Client: The target is a thioredoxin family protein from an unclassified Pseudomonas, possibly a single domain of it: MGLATATIANAEDYRQVLSSSRPVFLLFVSARCPACSQAVPLFERVAANYPEVVSMVLDCENTPRHPEVKGTPTWLIYLNGELKEAFKGLGAPEDQDQFVEDTFARYAR

The starting binder is a nanobody: QVQLQESGGGLVQAGGSLRLSCAVSGITISDVLMYWYRQAPGKQRELVAIIFRSGSAQYADSAKGRFTISRDNTKNTVYLQMDNLKPEDTAVYYCNARLGRPDYWGQGTQVTVSS

Predicted starting complex, target first:
């Protein structure tokens, strides 16, 4: 299962998660984010097919602030401890399936 | 076989404009996601813009408000209109098509912005 159930509660948790040799995909969401209601189930469904990726859905209200996260949903992709992508949104509803699947395929090596 | 060919780069003064083109063959651009990336010397490649299947667009912060991605489906061509260019926009610009695996990339076109 590629979707992690752990949370990030502090800077040390961030460092531990991001130090992974596996790709790390972080989807930041919030309770007052209409787009997140579609984004989260889609992200989780696709993540289940990519066990090589550490995939986390993180609630902005319960996660320490990340400087690249200025709105929700925001999808951060880390490879070898380096931020590779910071997507602001996942596209229009009709585009999101392809975008999420293509992005996992590209970065989940 | 899929091919992407960028054109339209060149030397331009700061504040100027350029229109990049990415001519695509072997796939239909309205069926896939199309991207513009750029890479400056000594830097990692960075996303500039995405045009989704629907025709909607998303931009990197560095491009927002100055660059416009668009496409002409009858010519199977993607464009990047770049306005108010700055020296930090100097880079090789690449178009990219995602069709599952593999990725398809163009050869790149050089954009140089002088002060």

With each chain numbered sequentially, where does it sit?

Consultant: On a helical stretch of the target from E94 to Y107, plus the neighboring strand and loop from K84 to A92. All structures and binding effects here are computed estimates, untested by experiment.

Client: The first design changes the binder's R to K at position 98, in CDR3. The arginine hydrogen-bonds to the backbone of target D102 and A105, and rests against D102 and the like-charged R106.

Consultant: That is expected to hurt badly, and no reliable pose emerges. Lysine keeps the charge, so arginine's broad, hydrogen-bonding tip probably matters.

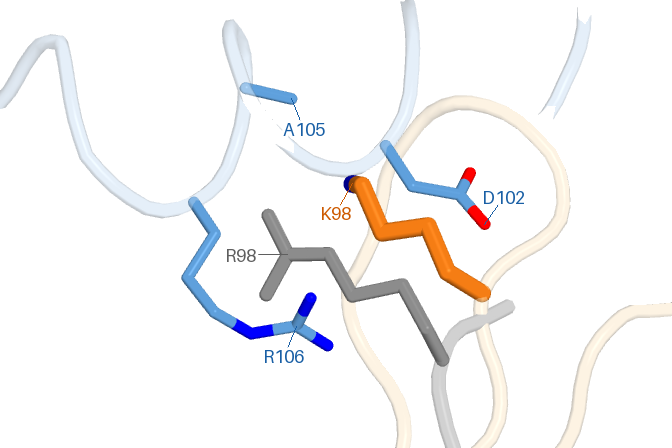
R to K at position 98 near target D102, A105 and R106, with the old side chain gray, the new one orange and target residues blue. Each close-up shows one of several predicted models, with close polar atoms joined by dashes; the text follows the consensus of the predictions, so the two can differ.

Client: What about G to D at position 100 in CDR3, where the glycine grazes target D102?

Consultant: It comes out behind in the prediction, with its placement uncertain. The two aspartates may repel each other.

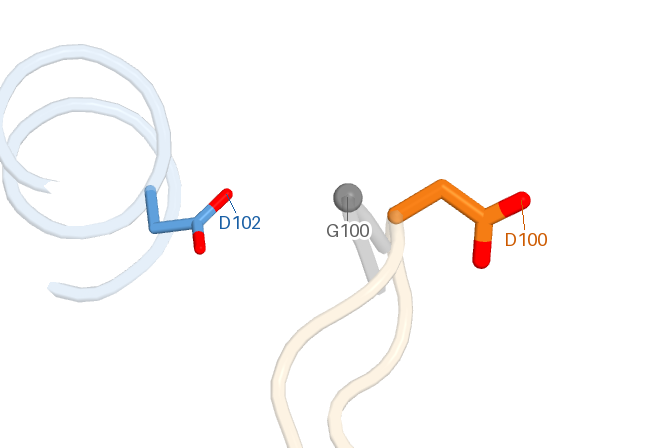
G to D at position 100, with target D102.

Client: In CDR2, F52 lies against target G91, D95 and F99. Suppose we change F to L at position 52.

Consultant: That is predicted to be very harmful. The model cannot settle on a complex, perhaps because leucine covers less of this patch than a flat ring does.

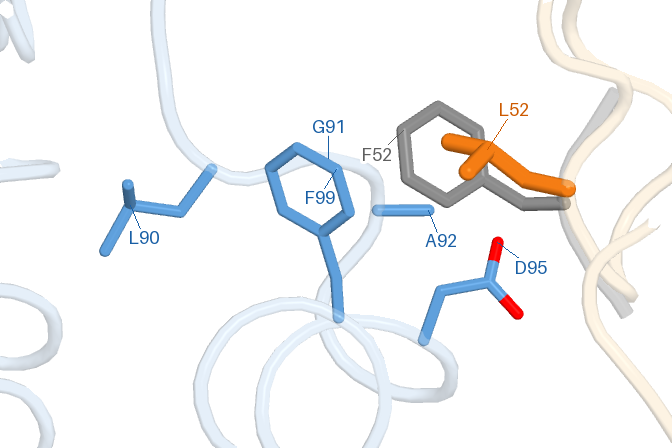
F to L at position 52, with target G91, D95 and F99.

Client: And Y to R at position 35, in CDR1? The tyrosine just brushes target F99 and R106.

Consultant: It falls far behind in the prediction and has no dependable pose. A positive charge plausibly sits poorly between a hydrophobic ring and another arginine.

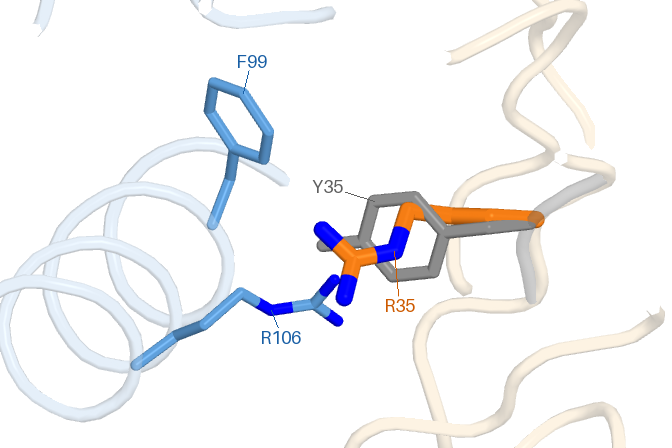
Y to R at position 35, overlaid on the earlier pose, with target F99 and R106.

Client: Take two CDR3 mutations, N to E at position 96 and R to Y at position 101. The asparagine hydrogen-bonds to target R106, and the arginine skims target A105.

Consultant: Together they are expected to hurt greatly, leaving the binding arrangement unresolved. Glutamate might seem a natural partner for R106, but neither mutation can be judged separately.

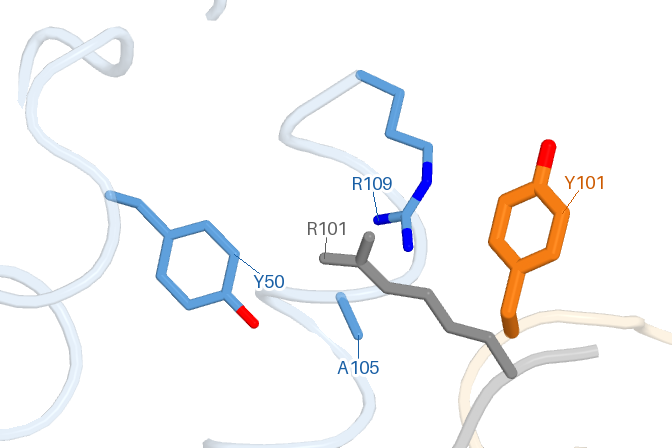
R to Y at position 101, with target Y50, A105 and R109.

Client: How about Y to D at position 35, replacing that light contact with target F99 and R106?

Consultant: The prediction puts it behind, again without a trustworthy pose. Both charges fare worse than tyrosine, suggesting that this spot prefers an uncharged ring.

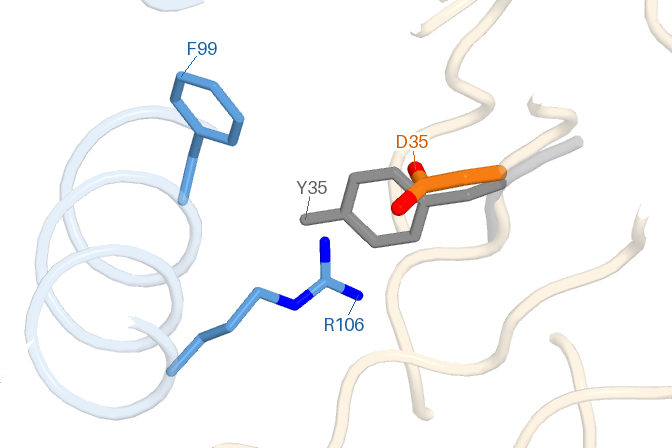
Y to D at position 35, with target F99 and R106.

Client: In CDR1, consider I to L at position 29 and L to I at position 33. The first has no lasting target contact, while the second touches target Q98, F99 and D102.

Consultant: The pair is expected to help and becomes the running best. Binder L29 stays off the interface, I33 keeps target Q98 and F99 but leaves D102, and binder W105 now meets target R106. The loop may sit more comfortably, though neither mutation can take the credit alone.

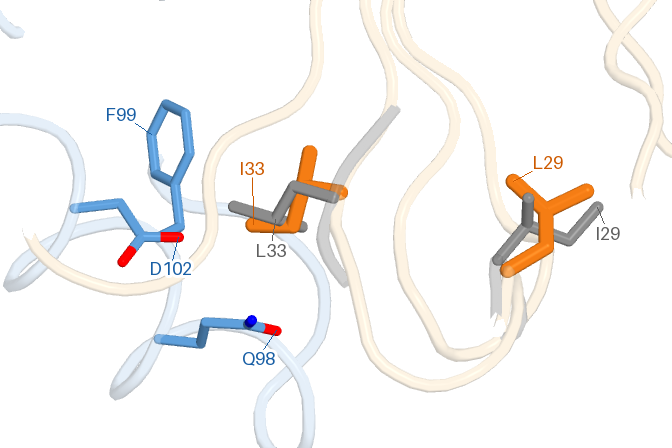
L to I at position 33 and I to L at position 29, with target Q98, F99 and D102.

Client: On that background, what does R to Y at position 98 do? The arginine now leans on target D102 and R106.

Consultant: It is predicted to be harmful. Tyrosine lies against target D102 and A105, and new hydrogen bonds form elsewhere, but those from binder D31 and R53 to target Q98, and binder Y37 to target E85, disappear. Those losses may outweigh removing the repulsion with R106.

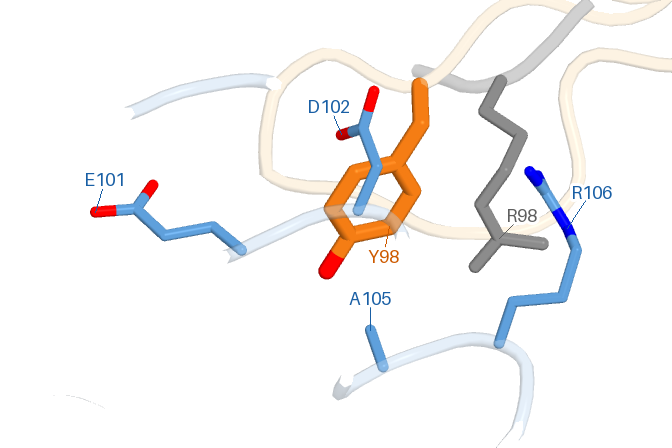
R to Y at position 98, with target D102, A105 and R106.

Client: Does F to L at position 52 behave differently in this running best? The ring still covers target G91, D95 and F99.

Consultant: It is again expected to hurt severely. No convincing pose appears, so the CDR1 mutations seem unable to compensate for the ring.

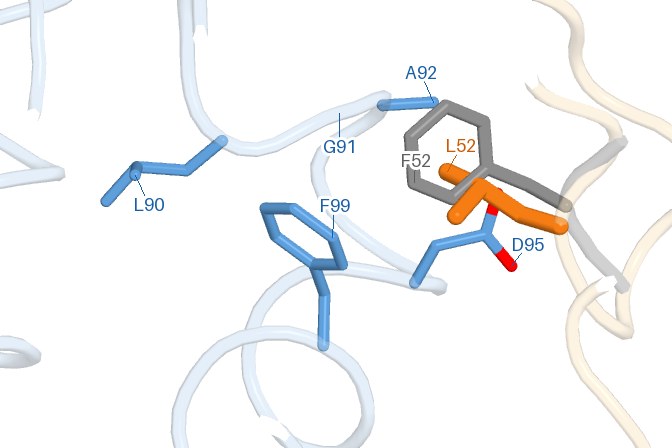
F to L at position 52, with target G91, D95 and F99.

Client: And F to P at position 52, against those same target residues?

Consultant: Proline comes out far behind in the prediction, with no credible docking. It offers less surface and may also distort CDR2.

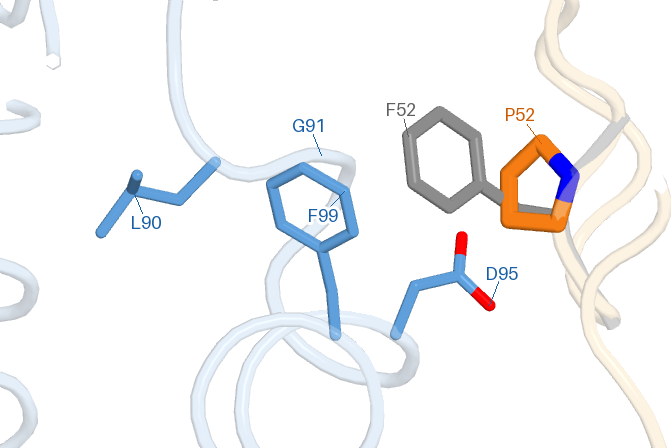
F to P at position 52, overlaid on the earlier pose, with target G91, D95 and F99.

Client: Binder Y35 now rests on target F99. What happens with Y to W at position 35?

Consultant: This comes out ahead in the prediction and is carried forward. Tryptophan reaches both target F99 and R106, probably because its larger ring system offers hydrophobic contact to one and a face for the other's positive charge. Elsewhere, binder Y37 switches its hydrogen bond from target E85 to Y107, and target Q98 gains one from binder I33's backbone while losing one from binder R53.

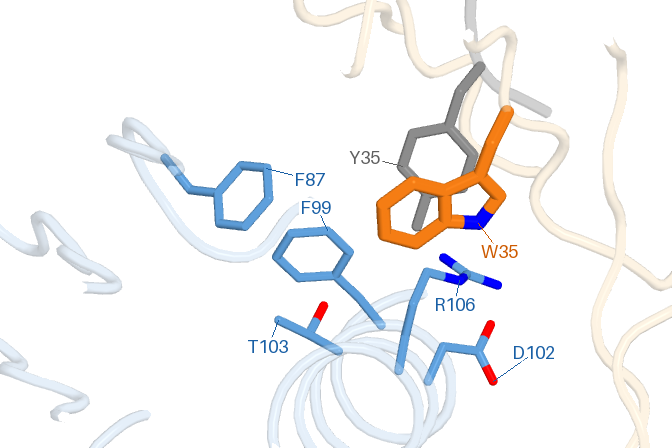
Y to W at position 35, with target F87, F99 and R106.

Client: Then D to F at position 103, in CDR3? The aspartate forms a salt bridge with target R106.

Consultant: It is predicted to be helpful, giving a new running best. Phenylalanine settles against target A105 and R106, and binder R98 gains a salt bridge to target D102. An exposed ion pair competes with water, so the added packing and new pairing may be worth more than the old bridge.

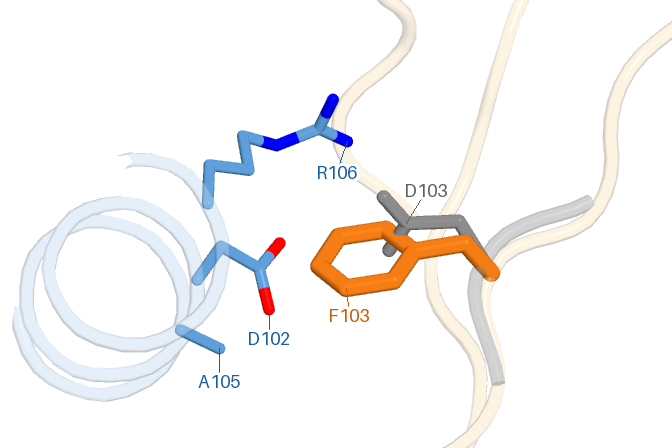
D to F at position 103, with target D102, A105 and R106.

Client: Consider R to N at position 98 with G to R at position 100. Binder R98 has that salt bridge and touches target A105, while the glycine has no steady contact.

Consultant: The combination is expected to hurt a great deal. Asparagine hydrogen-bonds to target D102 but loses the charge pairing and A105, a likely cost. Binder R100 finds no regular partner.

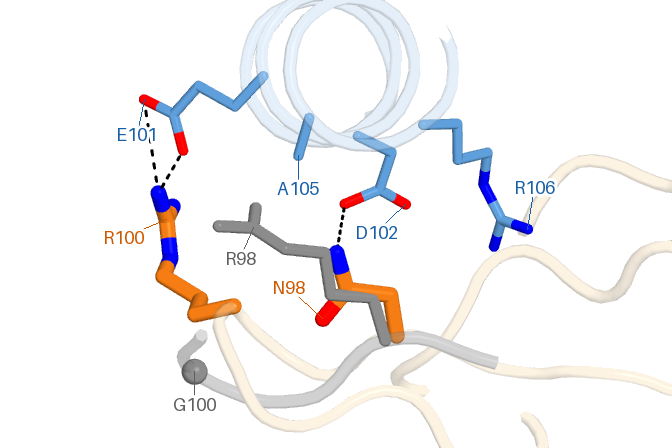
R to N at position 98 and G to R at position 100, with target D102, A105 and R106.

Client: What about G to R at position 100 alone, where the glycine sits clear of the target?

Consultant: That is predicted to be harmless, with no real gain, so the running best stands. The arginine also stays clear, which points to position 98 as the previous design's problem.

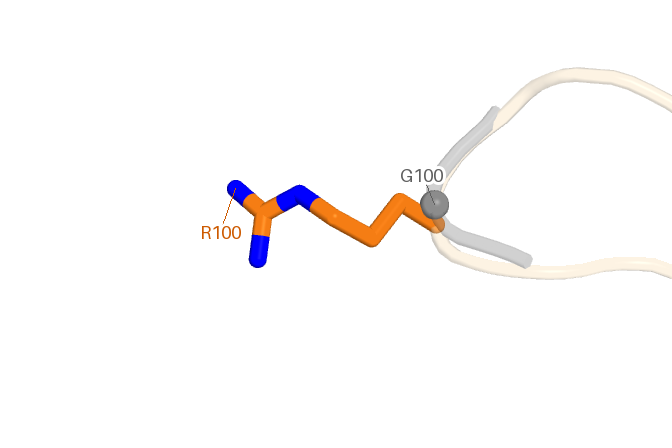
G to R at position 100, with no target residue close enough to draw.

Client: And P to A at position 102? This CDR3 proline has no persistent target contact either.

Consultant: The prediction is essentially unchanged, and proline stays. Alanine makes no steady contact, and the loop apparently tolerates either.

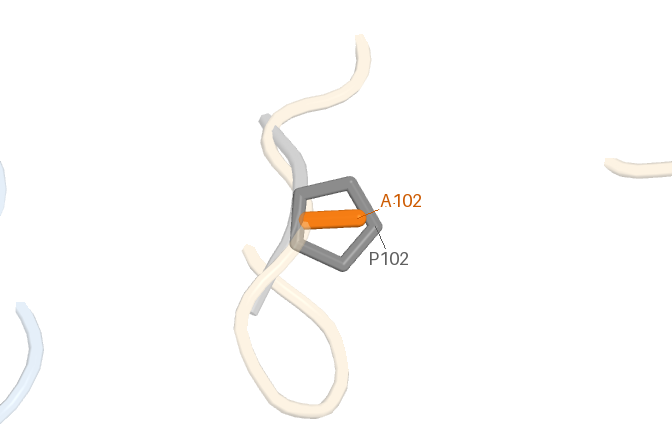
P to A at position 102, with no target residue near enough to show.

Client: Suppose we pair W to Y at position 35 with R to N at position 98. The tryptophan touches target F99 and R106, and the arginine touches target D102 and A105.

Consultant: This lands far behind in the prediction. Tyrosine hydrogen-bonds to target D102 and keeps R106 but leaves F99, while asparagine merely touches D102, without the salt bridge. Both mutations plausibly contribute.

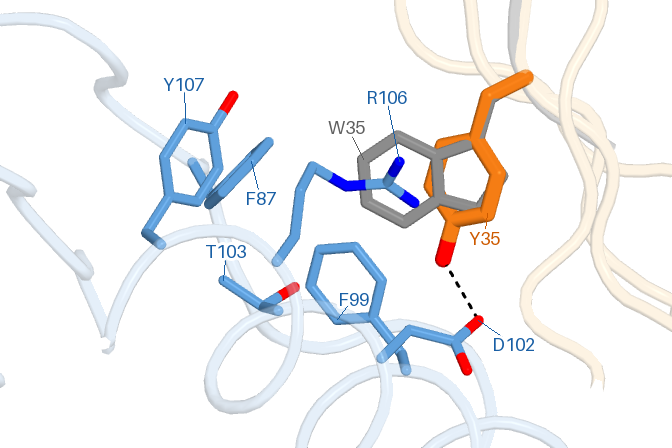
W to Y at position 35, with target F99, D102 and R106.

Client: What of I to R at position 33? The isoleucine nestles against target Q98 and F99, and its backbone hydrogen-bonds to Q98.

Consultant: It is predicted to be strongly harmful, with no reliable placement. Despite acidic target residues nearby, a long, charged side chain probably fits poorly against F99.

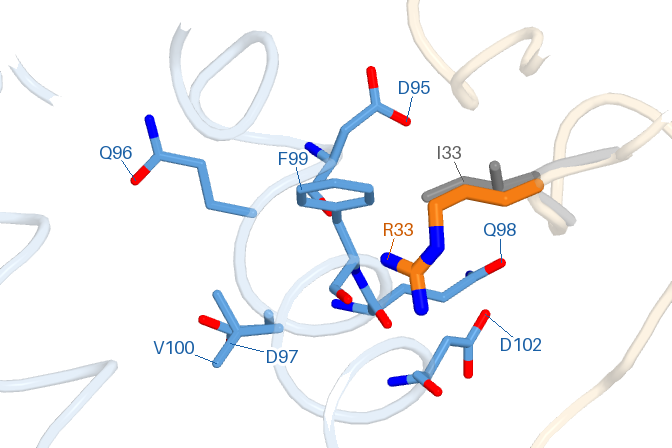
I to R at position 33, overlaid on the earlier pose, with target D95, Q98, F99 and D102.

Client: And I to T at position 33 with F to W at position 52? Both old residues touch target F99, with isoleucine also on Q98 and phenylalanine on G91 and D95.

Consultant: They are expected to hurt heavily, and the pose is uncertain. Threonine may be too polar or tryptophan too bulky, but their effects cannot be separated.

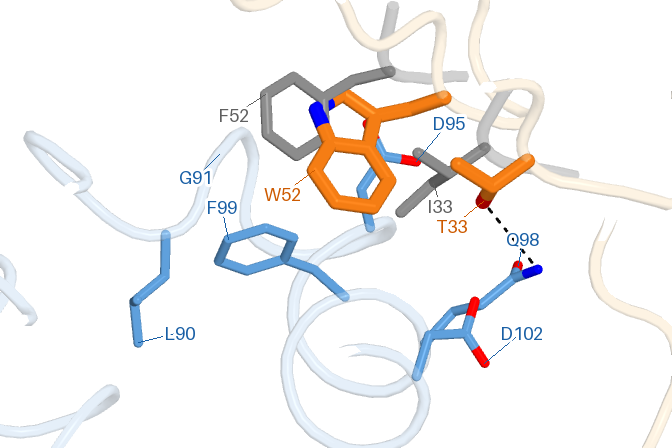
F to W at position 52 and I to T at position 33, with target G91, D95, Q98 and F99.

Client: Which design is best overall?

Consultant: The one with binder L29, I33, W35 and F103. It comes out far ahead of the start in the prediction, with a confidently modeled interface.

Its sequence is: QVQLQESGGGLVQAGGSLRLSCAVSGITLSDVIMWWYRQAPGKQRELVAIIFRSGSAQYADSAKGRFTISRDNTKNTVYLQMDNLKPEDTAVYYCNARLGRPFYWGQGTQVTVSS

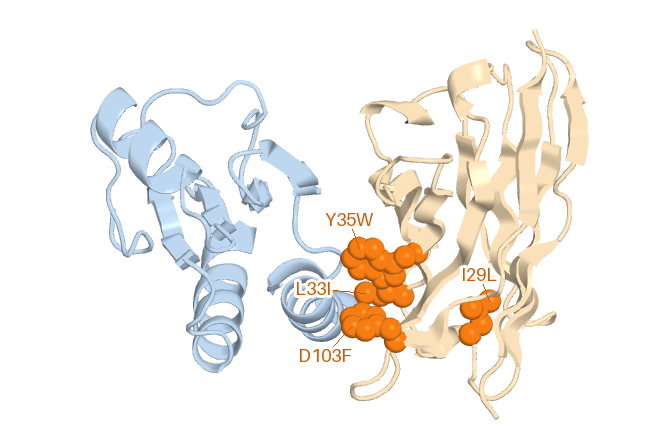
The final complex, with the target pale blue, the binder pale orange and side chains that differ from the start as orange spheres.

Client: So what does this target want from a binder?

Consultant: The predictions favor surrounding target F99 with hydrophobic binder side chains: a compact aliphatic one at 33, tryptophan at 35 and phenylalanine at 52. They also favor arginine at binder position 98 to pair with target D102, and phenylalanine at 103 against target A105 and R106.

Around that core, the modeled interface has binder R53 and S54 bonding to target D95, binder N96 to target R106, and binder L47 and I50 against target F87, though none of these is changed alone.

The predictions argue against charge at binder position 35, arginine at 33, aspartate at 100, and replacing F52 or R98, even with similar residues. Arginine at 100 and alanine at 102 appear tolerated but add nothing.